# Mutational analysis of a minibinder against a carboxyltransferase domain-containing protein

Target, from Actinomycetes: MRRAGDRSWIVDCLPGTVRAVADGAATDGWDAWVTDIVPAAATVLVVARPGTRMAALRRHLRTLATVAAATTVTDAGTPVPPARTVEVGVRYDGADLPAVADRLGTTPAEVARAHAAATHQVGFFGFAPGFAYLDGLPDALRLPRLSTPRPRVEAGVVAIAGNQTVVYPGGTPGGWHQIGTTTAVLWDVDATPPNRLALGDHVRFVEAPA

Starting minibinder, 71 residues: MREFLRRLVPRFPPELQERLIRRIEFFFEQGLRPFPLSDLEAEVNADDRFAVLRVRRKSSGEKYYFNSDDI

Co-folded model of the target and the binder:
């Protein structure tokens, strides 16, 4: 656990415990003192109000991380308000789909079916505005990132790596396996809110006609 | 824009400041640029490996978070 500015702690989390630590950070009366809770791949940033007893907050967060590690076997530790489900239309026409199918010993149609059947969930945001790392990709579709990223990925490209799916906003580099495209808009500055997705939302990909 | 961004990172060492500014500019170019800077409150939390930009729109109260582990 590390400081990251004047009033914050970065909590290092064991695999699969990030959401449990993030969900617990403002519990036990800490909601009055914690202003921001920002999950990432293996960390949670916790930011406090001025005047917070930072050593006491550290102890609370250390306890959370310890408890989360001890209970990793549970229902995946997403205690929750009811998650809404966002449907995202997709064409499974990505440039890497045939290569993904070959590496997994299956067909492009089966990759598409398995991806669409999964319930994905927003784990965290990063990289670019509205860029969500979606958890829930089945182990059957697990692959490491490409060794050489593409310098520019078009808007709406749906890509996978590890147990995650992302949707690219356009004009950014990317090293994930491109399996499809969507016309869904996930960050729209004219919308209220501009984010289509929120932390903890469920996402289902619905195959659209070619 | 650069002047706005420089105000977010004055507490960091000069080398880290420049890396943070480049990373934050990337976030703004990718989708925050249409918002008037006068409508934004922004803060940066970082160490030598990790940065979070936290943005709040004054007009809506909405918060946006952007992580990077490649600074």

The site on the target combines a strand surface, including Ser8, Asp36, Val38 and Leu45, with loops bearing Phe127, Ala128, Pro129 and Trp187. The binder lays its own strands against the former and its second helix against the latter, while its third strand reaches both. All structures and changes in binding described here are computed rather than measured.

## Round 1: Phe26Arg + Tyr64Arg

Phe26Arg + Tyr64Arg is likely a major setback. In the starting binder, Phe26 on the second helix touches target Thr172, and Tyr64 on the third strand rests against target Trp187 and Pro194. The mutant cannot be placed reliably, perhaps because charged side chains substitute poorly for aromatic packing.

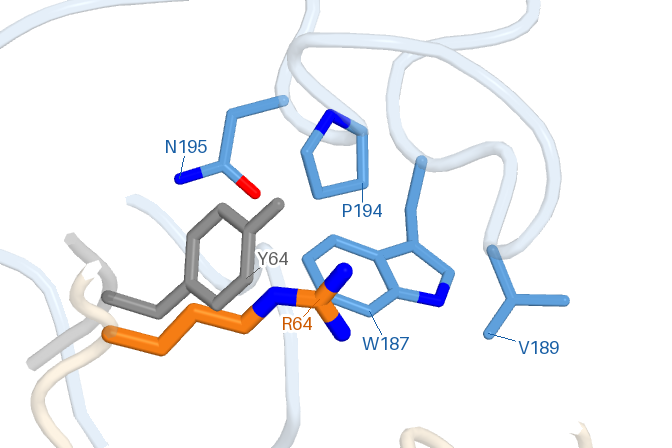
Tyr64Arg beside target Trp187 and Pro194, with the old side chain gray, the new one orange and target residues blue. Here and below, any dashes link polar atoms that lie close in one sampled model; the text counts only contacts that most of the models share.

## Round 2: Gln30Arg + Ser68Ile

Gln30Arg + Ser68Ile is predicted to make the binder more potent. On the second helix, Arg30 preserves glutamine's contact with target Pro129 and adds a hydrogen bond to the Gly170 backbone. Binder position 68 makes no lasting contact before or after, so arginine's reach is the likelier explanation. Both mutations are carried forward.

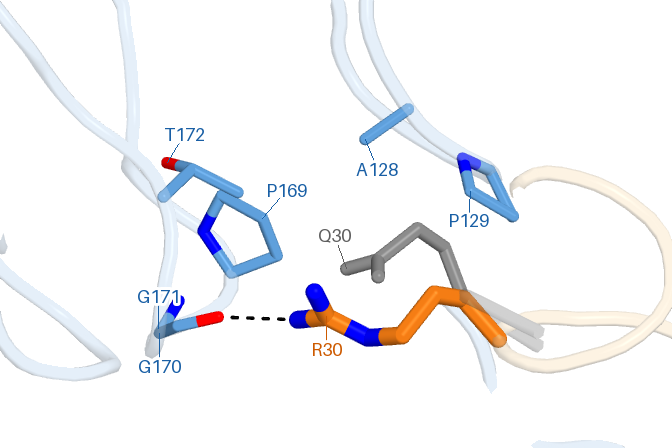
Gln30Arg near target Pro129 and Gly170.

## Round 3: Arg11Met + Asp47Asn + Tyr65Trp

With Arg11Met + Asp47Asn + Tyr65Trp, predicted binding deteriorates. Neutralizing binder loop residue Asp47 removes its salt bridge to target Arg2, while position 11 has little contact to lose. On the third strand, Trp65 reaches target Leu199 but lacks tyrosine's hydrogen bond to Asp36. The lost charge pair may contribute, though the effects cannot be separated.

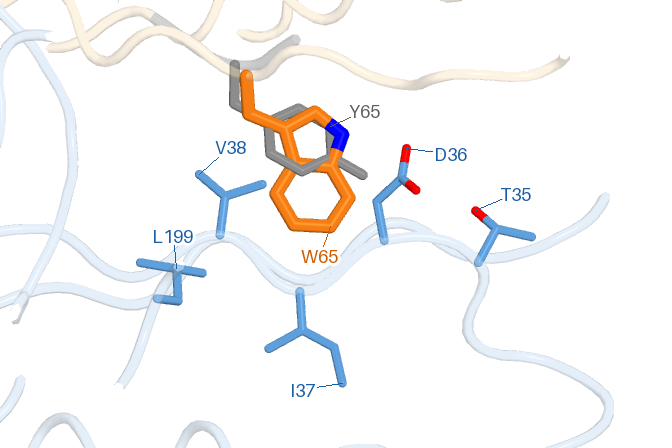
Tyr65Trp with target Asp36, Val38 and Leu199.

## Round 4: Arg49Val + Asn67Tyr

The computed verdict on Arg49Val + Asn67Tyr is worse binding. Val49 removes a binder loop charge close to the similarly charged target Arg2, which should be harmless. On the third strand, however, Tyr67 exchanges hydrogen bonds to the target backbone at Pro39 and Phe125 for packing against Phe124 and a backbone bond with Phe127. This position may suit a smaller polar residue.

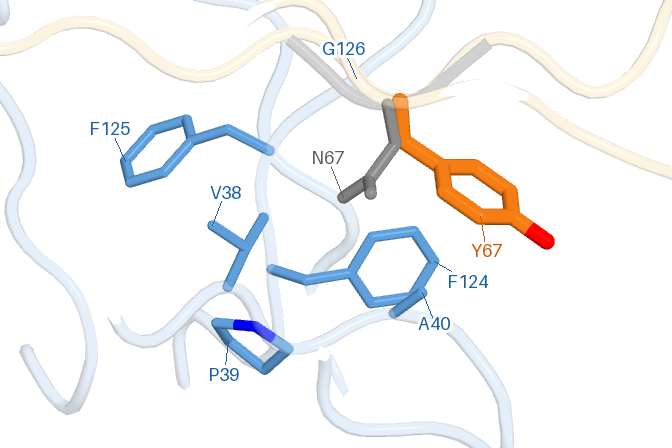
Asn67Tyr among target Pro39, Ala40, Phe124 and Phe125.

## Round 5: Asn45Leu + Asn67Ser

Relative to the best design so far, Asn45Leu + Asn67Ser greatly weakens the modelled association, leaving no credible binding arrangement. Asn45, on the binder's first strand, normally hydrogen-bonds to target Ser8 and the Ala4 backbone, which leucine's side chain cannot do. Shortening binder Asn67 at the same time may disturb another polar anchor.

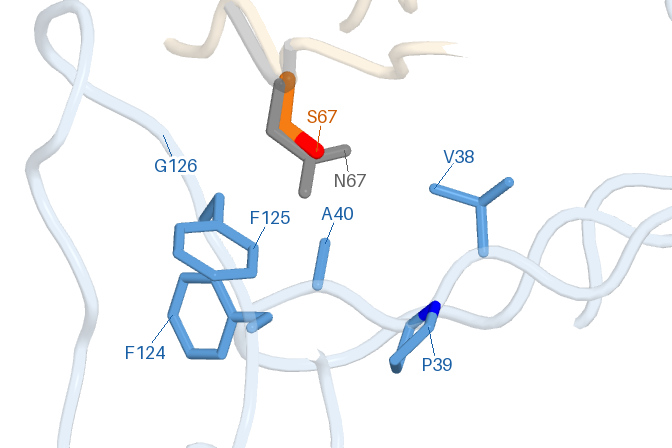
Asn67Ser near target Pro39, Ala40 and Phe125.

## Round 6: Pro34Leu + Asn45Lys

Pro34Leu + Asn45Lys is likely a severe setback, and no dependable complex emerges. The binder gives up a rigid loop proline that touches target Val189, and its compact Asn45 amide becomes a long, charged chain. Either altered loop shape or a poor fit beside target Ser8 could be responsible.

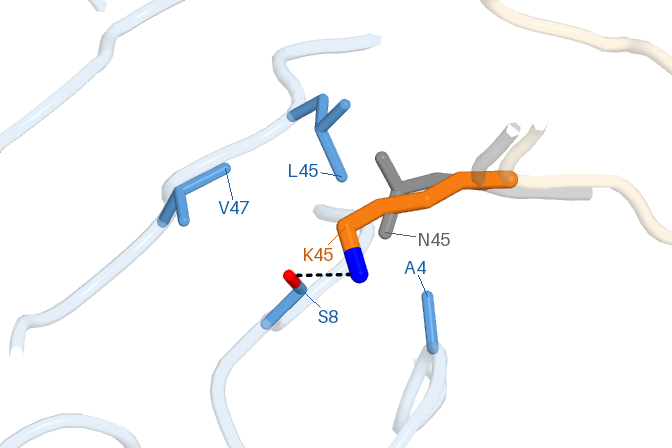
Asn45Lys with target Ala4, Ser8 and Leu45.

## Round 7: Phe27Asn + Asn45Leu + Glu62Asp

Phe27Asn + Asn45Leu + Glu62Asp is expected to render the binder less potent. Helical Phe27 covers target Phe127, Ala128 and Pro129, whereas asparagine reaches only Pro129. Binder Leu45 still touches the target but loses asparagine's hydrogen bonds, and the shorter Asp62 lets go of target Pro193. Each loss could contribute.

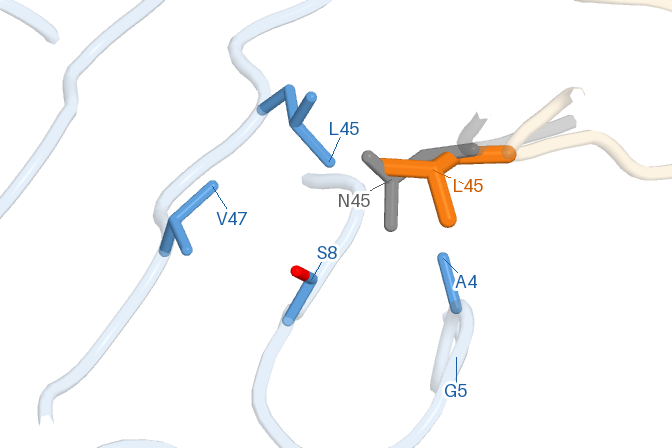
Asn45Leu facing target Ala4, Ser8 and Leu45.

## Round 8: Phe27His + Phe50Leu

With Phe27His + Phe50Leu, predicted binding holds about steady. His27 retains target Ala128 and Pro129 but loses Phe127, and Leu50, on the second strand, retains target Thr43 but loses Ile10. A smaller ring and a smaller hydrophobic residue appear adequate here, but the pair is not adopted.

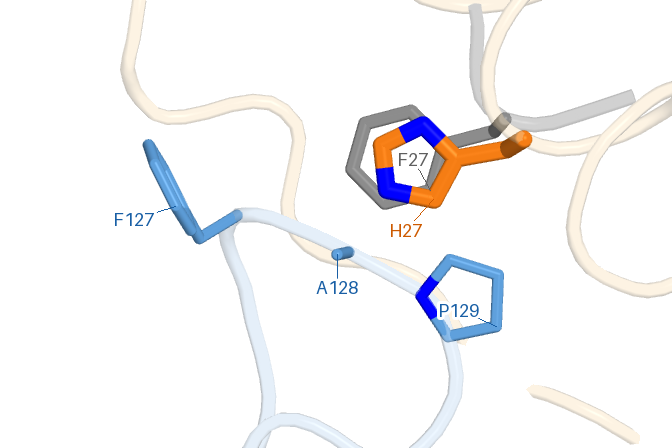
Phe27His beside target Phe127, Ala128 and Pro129.

## Round 9: Arg54Pro + Tyr65Met + Phe66Leu

The computed verdict on Arg54Pro + Tyr65Met + Phe66Leu is far worse binding, with no trustworthy placement. Proline removes the charge that binder Arg54 pairs with target Asp36 and, lacking a backbone amide hydrogen, may disrupt the second strand. The other mutations remove rings that lie against target Val38, Pro129 and Trp187.

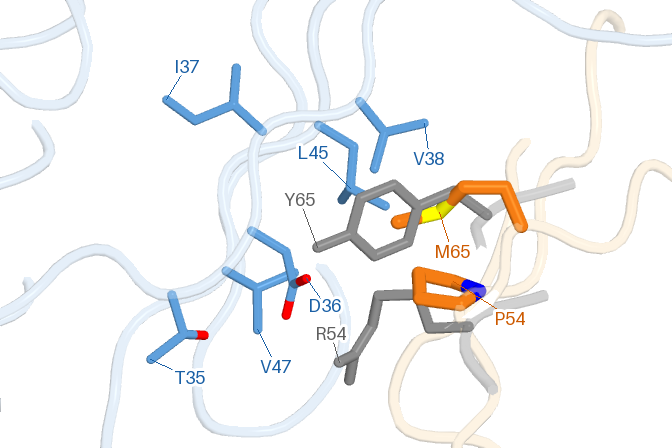
Arg54Pro + Tyr65Met near target Asp36, Val38 and Val47.

## Round 10: Arg30Tyr + Tyr65Gln

Compared with the best design so far, Arg30Tyr + Tyr65Gln weakens the predicted association. Tyr30 only grazes target Pro129 and loses the bond to Gly170. Gln65 keeps target Val38 but no longer engages Asp36. Contact therefore thins at both the binder's helix and its third strand.

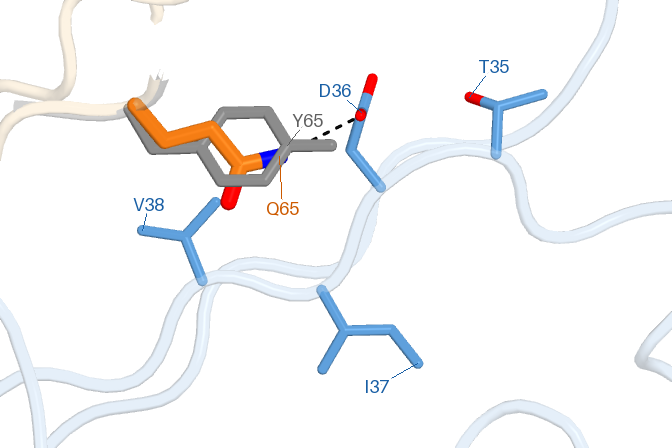
Tyr65Gln with target Asp36 and Val38.

## Round 11: Arg30Gln + Lys63Arg

Arg30Gln + Lys63Arg is likely a setback. Restoring glutamine forfeits the bond to target Gly170, consistent with a useful role for binder Arg30. Yet Arg63, on the third strand, also loses a hydrogen bond to the target Thr35 backbone while keeping the Asp36 salt bridge, so the cost may be shared.

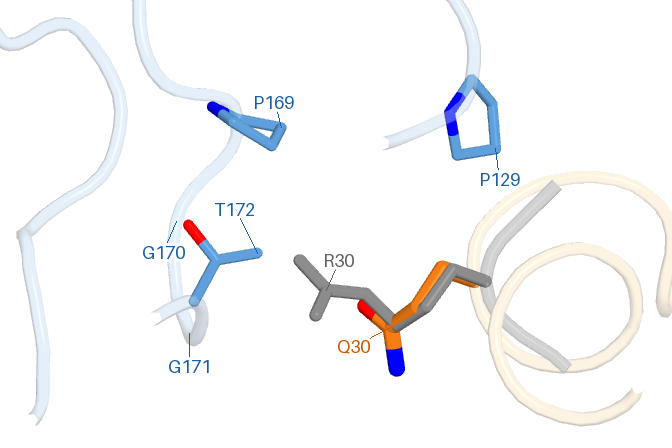
Arg30Gln near target Pro129 and Gly170.

## Round 12: Phe66Trp + Asn67Ser

Phe66Trp + Asn67Ser is predicted to render the binder more potent. The larger Trp66 ring keeps target Pro129 and Trp187 and extends onto Phe125 and Gly126, while Ser67 pairs backbone to backbone with target Phe125. Serine also appears in round 5, so its effect evidently cannot be judged apart from its companions. Both mutations are carried forward.

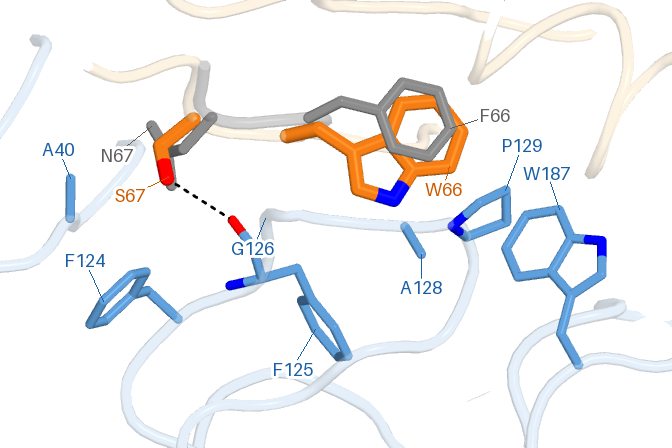
Phe66Trp + Asn67Ser among target Phe125, Gly126, Pro129 and Trp187.

## Round 13: Tyr64Phe + Tyr65His

For Tyr64Phe + Tyr65His, computed binding stays about the same. Phe64 preserves the packing against target Trp187 and Pro194, suggesting that the ring matters more than the hydroxyl. His65 stays against target Asp36 and Val38 but misses Leu199, which tyrosine now touches. The round 12 design is retained.

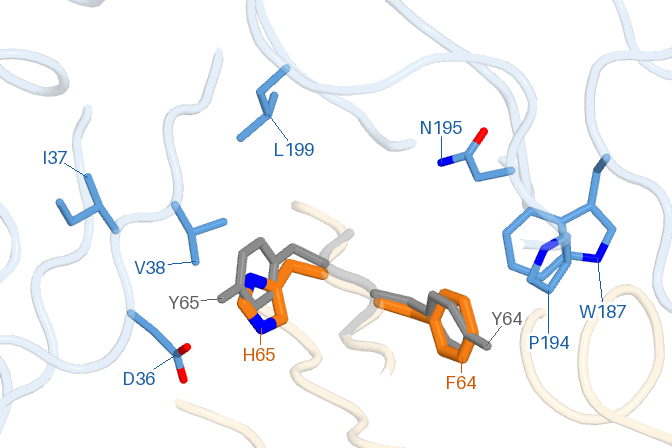
Tyr64Phe + Tyr65His with target Asp36, Val38, Trp187 and Pro194.

## Round 14: Phe27Asn + Asp69Glu

The verdict on Phe27Asn + Asp69Glu is worse predicted binding. Asn27 merely brushes the target loop from Phe127 to Pro129, probably because its small amide cannot replace a broad ring. Glu69, on the third strand, gains only a faint contact with target Ala40 and Ala41.

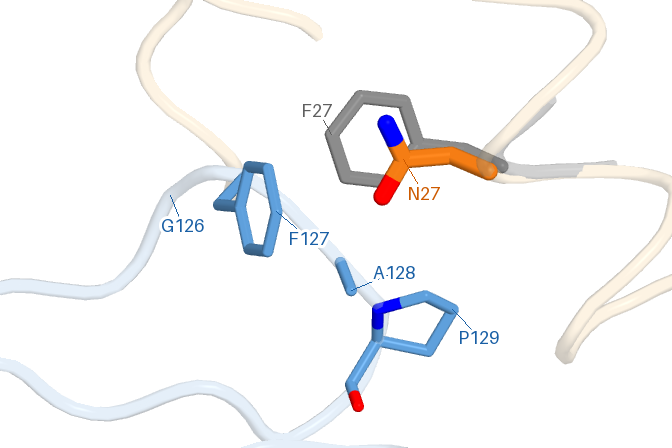
Phe27Asn beside target Phe127, Ala128 and Pro129.

## Round 15: Phe50Leu + Tyr65His + Asp69Glu

Relative to the best design so far, Phe50Leu + Tyr65His + Asp69Glu strengthens the modelled association. Binder position 50 shifts from target Ala40 to Ile10, His65 keeps target Asp36 and Val38, and the longer Glu69 hydrogen-bonds to the target Ala41 backbone. Nearby, binder Ser67 gains target Pro39 and Ala40 while giving up some bonding to Phe125. Each mutation has appeared before in a round without gain, so the benefit may depend on the combination. All three are carried forward.

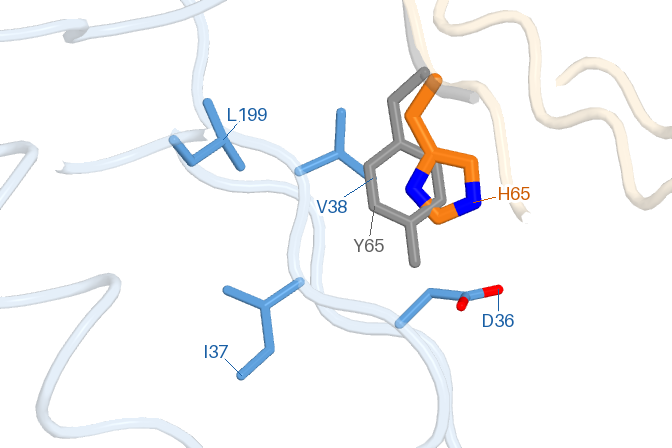
Tyr65His near target Asp36, Val38 and Leu199.

## Round 16: Phe26Asp + Glu62Gln

Phe26Asp + Glu62Gln is likely a step backward. Asp26 abandons the ring's contact with target Ala128, and binder Gly31 loses its backbone hydrogen bond to target Trp187. Because Gln62 keeps target Pro193 and adds Pro194, the helix mutation is the more plausible cause.

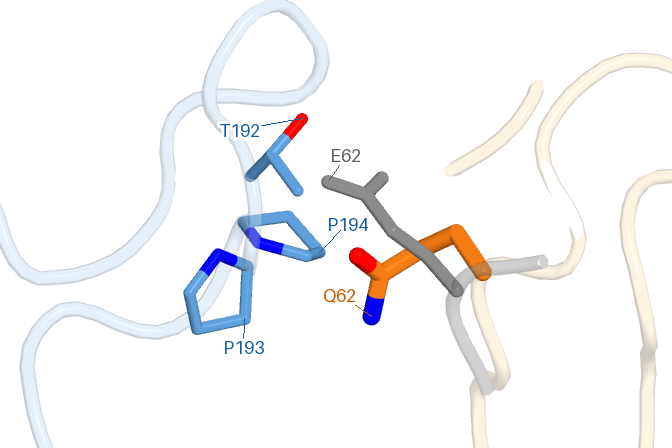
Glu62Gln with target Thr192, Pro193 and Pro194.

## Round 17: Phe27Asn + Asp70Gly

Phe27Asn + Asp70Gly is expected to leave the binder less potent. Asn27 retains only target Ala128, and binder Trp66 loses target Phe125, as in round 14. Binder loop position 70 has no persistent contact in either form, which again points toward the missing ring, although added flexibility could contribute.

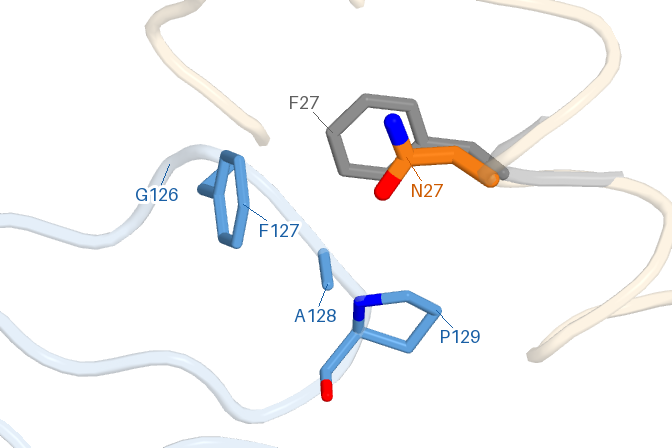
Phe27Asn near target Gly126, Phe127, Ala128 and Pro129.

## The resulting design and the target's preferences

The best design overall comes from round 15 and is predicted to bind far better than the start, with a confidently modelled interface. It carries Gln30Arg + Phe50Leu + Tyr65His + Phe66Trp + Asn67Ser + Ser68Ile + Asp69Glu.

Final sequence: MREFLRRLVPRFPPELQERLIRRIEFFFERGLRPFPLSDLEAEVNADDRLAVLRVRRKSSGEKYHWSIEDI

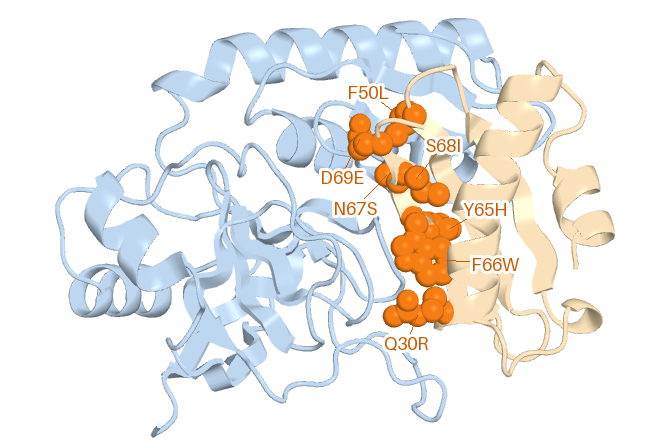
The final complex, with the target pale blue, the binder pale orange and side chains that differ from the start as orange spheres.

Since mutations are always tested together, preferences at single positions remain inferences. Against the target's loops, the predictions favor rings on the binder: phenylalanine at 26, phenylalanine or histidine at 27, tyrosine or phenylalanine at 64, and tryptophan at 66 paired with a small serine at 67. Arginine at 30 and glutamate at 69 supply the reach to hydrogen-bond with the target's loop backbone.

On and around the target's strands, they favor keeping binder Asn45 for hydrogen bonding, Asp47 opposite target Arg2, and Arg54 and Lys63 opposite target Asp36. Binder position 50 accepts leucine or phenylalanine, and position 65 histidine or tyrosine. The predictions argue against replacing the contacting rings with charged or small polar residues, placing leucine or lysine at 45, putting a bulky ring at 67, or introducing proline at 54.